Mutating a minibinder against ribosomal protein bL25

The target is large ribosomal subunit protein bL25 from Crocinitomicaceae: MKKAQLSGSLRKNVGKKDSSSLRREGRVPCVLYGSGEQVHFSVRAVDIHKIIFSPDVYRIELDIEGKKVMSIIQDKQMHPVRDTAVHIDFLELNDQKDVKVNLPIRTKGSSIGVMNGGKLRQPYRMLKVVGLPNDIPEEIMVDISLLKIGDSIRVSELDLQAIKIDAPENAVVIAVKTARNIIEEVELEEESGEEGGEETKDESSSEESAEKSEEKGAEGN

The starting binder has 67 residues in four helices: GDDDRELTDEEKAMIVDFFLFLDDQGLDAADEFYELSGRERYRLFRRNRRRYPRLERRFMREYRRRQ

The site combines basic strand residues (target K119, R121, R154 and K177) with loops carrying P123, Y124, R125, P168, A171 and V172. The binder meets it mainly through helices 1 and 2. All structures and binding effects described here are computed predictions rather than measurements. Each mutant is built on, and compared with, the best design so far, which I call the incumbent.

Should D17M, D31N and P53Y be made together, recognition of the target is predicted to deteriorate sharply. Binder D31 in helix 2 forms salt bridges with target K119 and R121, whereas D17 only grazes target V172 and P53 has no stable partner. The mutant cannot be placed reliably. Losing the charge at 31 is a plausible cause, though that mutation is not isolated.

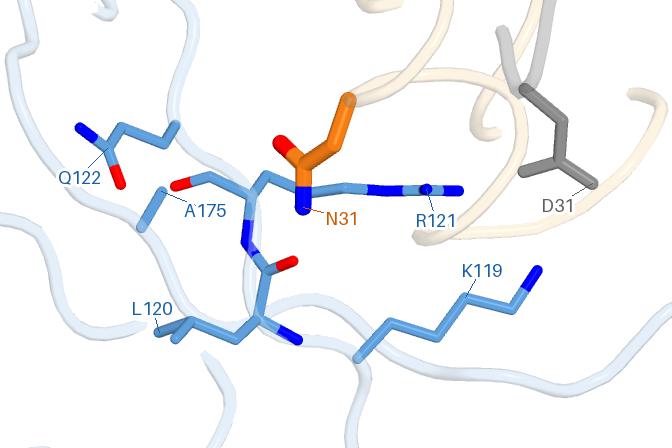
D31N is overlaid on the earlier pose near target K119 and R121, with the old side chain gray, the new one orange and target residues blue. Throughout, dashed lines are the polar contacts of just the one model drawn; a bond that most other predictions lack is treated as absent in the text.

The V16R mutant's predicted affinity falls steeply. Binder V16 in helix 1 rests against the rings of target P123 and Y124, and with arginine no convincing complex emerges. A long, charged side chain probably suits this nonpolar patch poorly.

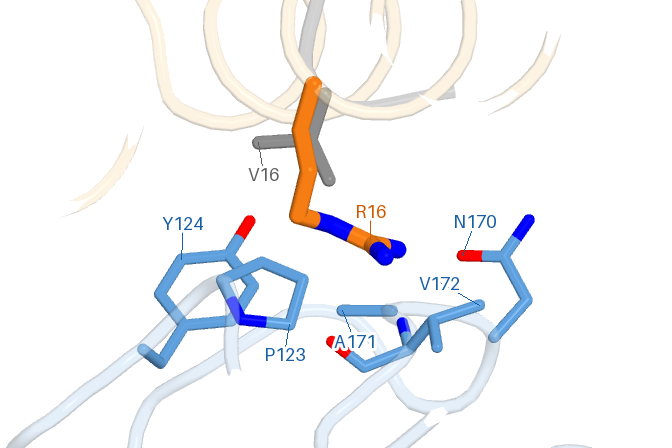
V16R is overlaid near target P123, Y124 and V172.

The binder is altered by R41M, P53R and R58F, and its modelled grip loosens greatly. Of the original residues, only R41 in helix 3 holds a steady contact, a hydrogen bond to the backbone of target P123. Methionine's side chain cannot donate that bond, which may be why the mutant has no settled position, although the helix 4 mutations could contribute.

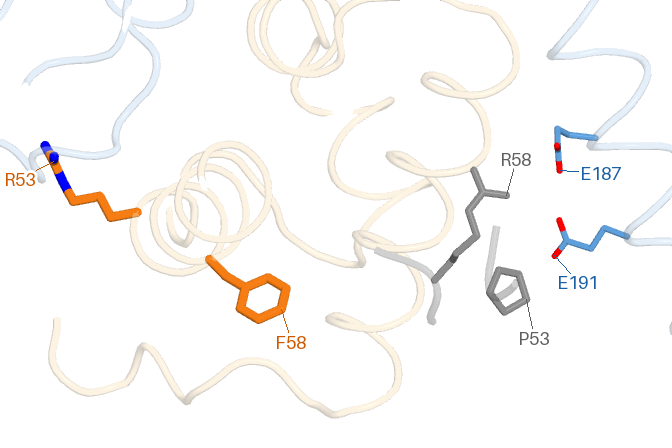
P53R and R58F are overlaid near target E187 and E191.

In this binder, D23Y strongly reduces predicted binding. The helix 1 aspartate pairs with target R121 and lies against K177, while the tyrosine mutant docks unreliably. A small acid apparently fits between these basic residues much better than a bulky neutral ring.

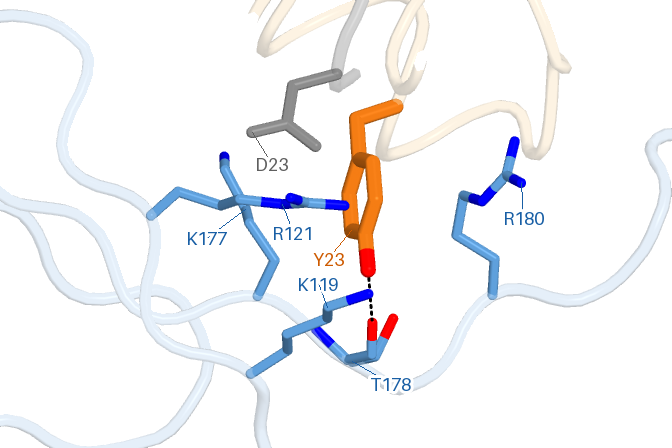
D23Y is shown with target K119, R121 and K177.

Computed binding by the D31W mutant trails far behind the incumbent's. Tryptophan cannot form the aspartate's salt bridges to target K119 and R121, and no dependable pose remains. Position 31 therefore matters on its own, through charge, size or both.

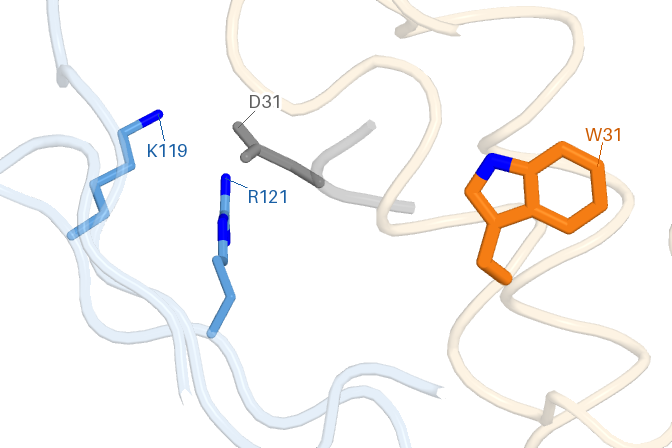
D31W is overlaid beside target K119 and R121.

Should Q25R, D28E, Y52S and R54Y be made, recognition is expected to deteriorate badly. Binder R54 in helix 4 pairs with target E190 and E194. Binder Q25 and Y52 skim the same acidic stretch, and D28 sits near the like-charged target E184. The mutant's placement is uncertain, perhaps because R54's salt bridges are gone, but the effects cannot be separated. The starting design remains the incumbent.

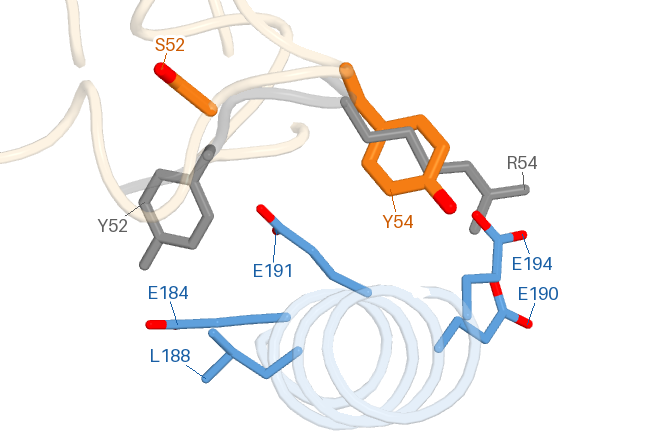
R54Y and Y52S are overlaid near target E184, E190 and E194.

The F45Y mutant's predicted affinity increases, and it becomes the incumbent. Neither ring at this helix 3 position touches the target consistently. The pose shifts, giving binder D23 a salt bridge to target K119 and separating binder D28 from target E184. The benefit is presumably indirect, through better charge pairing.

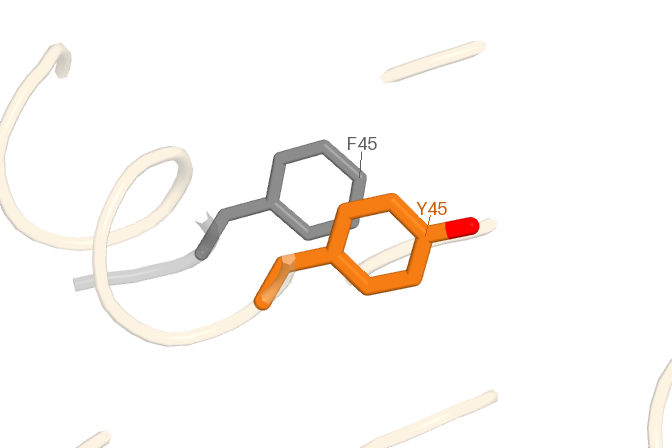
F45Y is shown with no target residue close enough to draw.

The binder is altered by A13E, and its predicted grip loosens. Binder A13 in helix 1 nestles against target P168 and A171, whereas glutamate keeps only P168. As the pose moves, binder D9 and E10 also leave that proline. The larger, charged side chain may stop this end of the helix from lying close, and alanine stays.

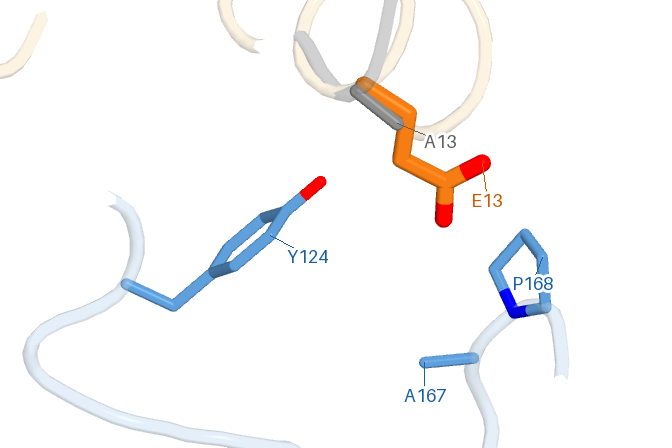
A13E is shown with target Y124, A167 and P168.

In this binder, G26I leaves predicted binding essentially unchanged. The loop glycine brushes target R180, I182 and I183, while isoleucine packs against I183 and V186. Binder L20 gains a backbone hydrogen bond to target K177 but loses P123, and binder D28 replaces D23 as the partner of target K119. These exchanges may cancel, and the incumbent stands.

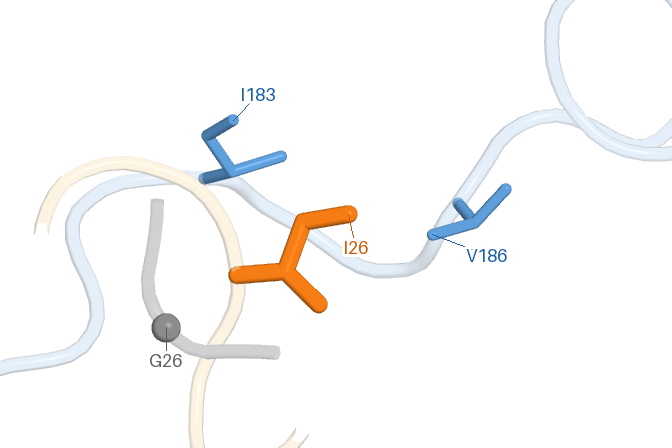
G26I is shown with target I183 and V186.

Modelled binding by the mutant with G26I, S37E and Y42L resembles the incumbent's. Binder I26 meets target I183 and E184, and loop residue 37, previously unengaged, forms a salt bridge with target R125. Position 42 in helix 3 has no steady partner either way. Binder D17 and D23 lose their bridges to target R154 and K119 respectively, possibly offsetting the gains, and nothing is kept.

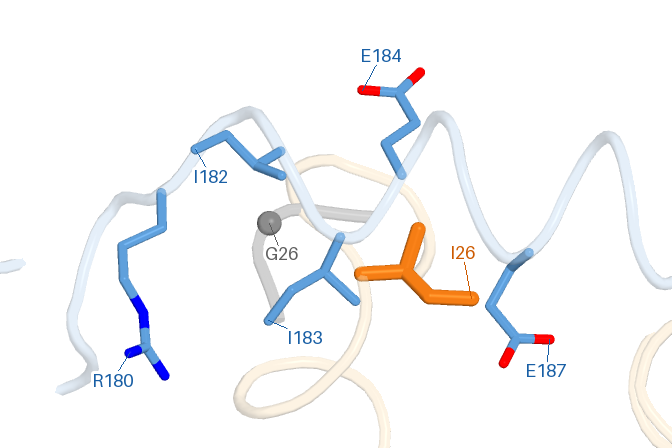
G26I is shown with target R180, I183 and E184.

Should D17E, G26I, L27G and L44F be made, recognition is predicted to improve, so all four carry forward. In helix 1, E17 keeps the salt bridge to target R154 and, being longer, also packs against V172. Binder I26 and F44 make no lasting contact, and G27 only grazes target R180, where leucine grazed I183 and V186. In the shifted pose, binder L20 gains packing against target R121 and a backbone hydrogen bond to K177. Extra reach at 17 and a more flexible loop could both help, but no single mutation can take the credit.

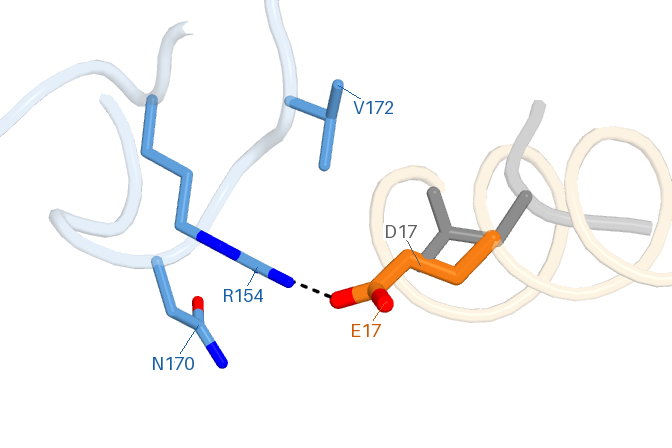
D17E is shown with target R154, N170 and V172.

With K12Q, Y42L and E56H, predicted affinity is roughly maintained. Binder Q12 in helix 1 settles against target Y124, which lysine hardly reached, while positions 42 and 56 stay unengaged. Binder L20 loses its hydrogen bond to target K177, which may balance the new packing. The incumbent is unchanged.

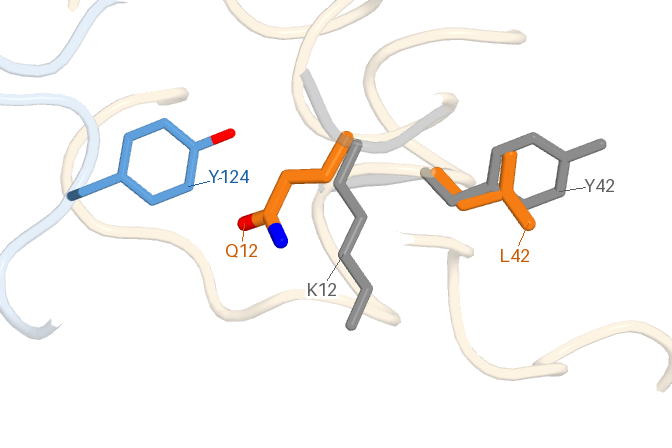
K12Q and Y42L are shown with target Y124.

The binder is altered by D24T, D31W, Y34L and R41P, and its computed grip becomes much looser. Binder T24 still touches target K177, and W31 lies on target R121 and P123, but the salt bridges from both positions vanish. Binder L34 loses the tyrosine's packing against target R121 and P123, and P41 loses the hydrogen bond to P123. Proline may also disturb helix 3. New salt bridges from binder D23 and D28 apparently cannot compensate.

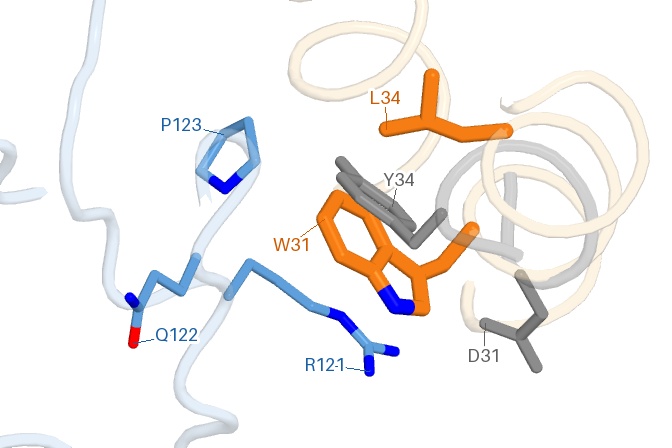
D31W and Y34L are shown with target R121, Q122 and P123.

In this binder, S37E alone does not appreciably alter predicted binding. Glutamate again pairs with target R125, where serine had no steady contact, but it is not adopted. A salt bridge at an interface edge may barely repay the cost of shedding water.

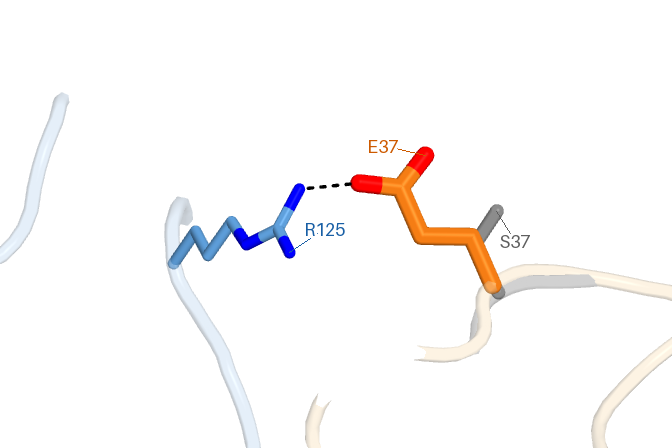
S37E is shown with target R125.

Predicted binding by the mutant with L20F, D31E and R41Y falls far short of the incumbent's. Binder L20 sits among target R121, P123, V172 and K177, where phenylalanine may be too bulky. E31 keeps the charge but changes the reach toward target K119 and R121, and Y41 replaces the arginine that bonds to target P123. With no trustworthy pose, any of these could be responsible.

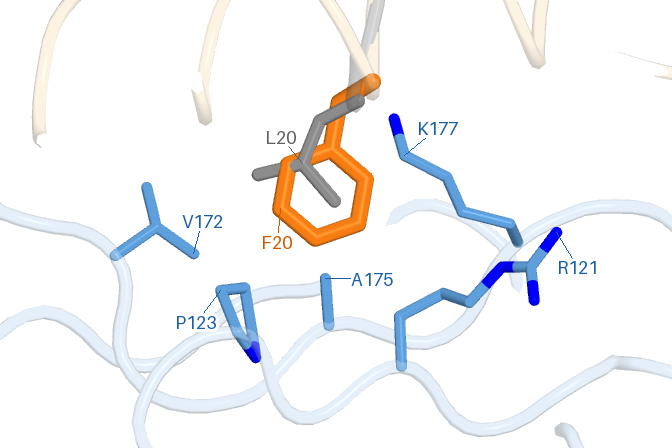
L20F is overlaid among target R121, P123, V172, A175 and K177.

Should K12Q, S37E and Y42L be made together, recognition is predicted to improve, and this mutant becomes the incumbent. Binder Q12 packs against target Y124 and E37 pairs with target R125, now without loss of the L20 hydrogen bond. L42 still has no steady contact. Each mutation appeared earlier without a gain, so small benefits may be adding up, though the contacts do not settle the matter.

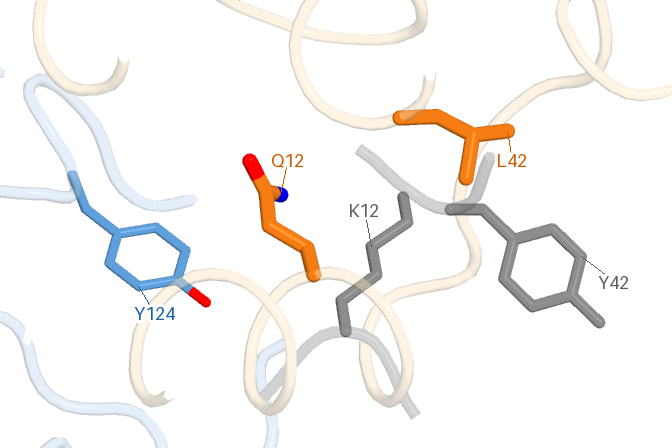
K12Q and Y42L are shown beside target Y124.

That mutant is the best overall and is predicted to bind far better than the start. It carries K12Q, D17E, G26I, L27G, S37E, Y42L, L44F and F45Y: GDDDRELTDEEQAMIVEFFLFLDDQIGDAADEFYELEGRERLRFYRRNRRRYPRLERRFMREYRRRQ

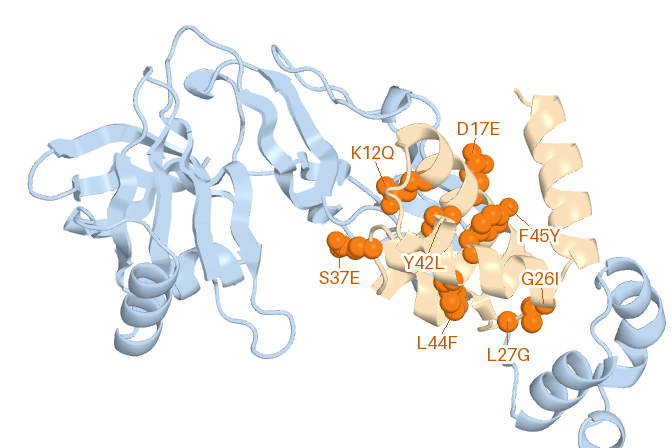
The final complex has the target in pale blue and the binder in pale orange, with side chains that differ from the start as orange spheres.

For this target, the predictions favor compact nonpolar residues along helix 1, flanked by acids. Binder A13, V16 and L20 cover the patch around target P123, Y124, A171 and V172. Binder D23 and D31 pair with target R121, D24 with K177, E17 with R154 and E37 with R125. The favored design also keeps an aromatic Y34 against target R121 and P123, an R41 that donates to the P123 backbone, and a neutral Q12 on target Y124. Binder Y45 seems to help indirectly.

The predictions argue most directly against long, charged side chains at binder positions 13 and 16, and against aromatic replacements for D23 or D31. Keeping L20, D24, Y34 and R41 also looks prudent, although that evidence comes from combined mutations. An added contact at the rim is not enough by itself to improve predicted binding, so check what the shifted pose gives up elsewhere.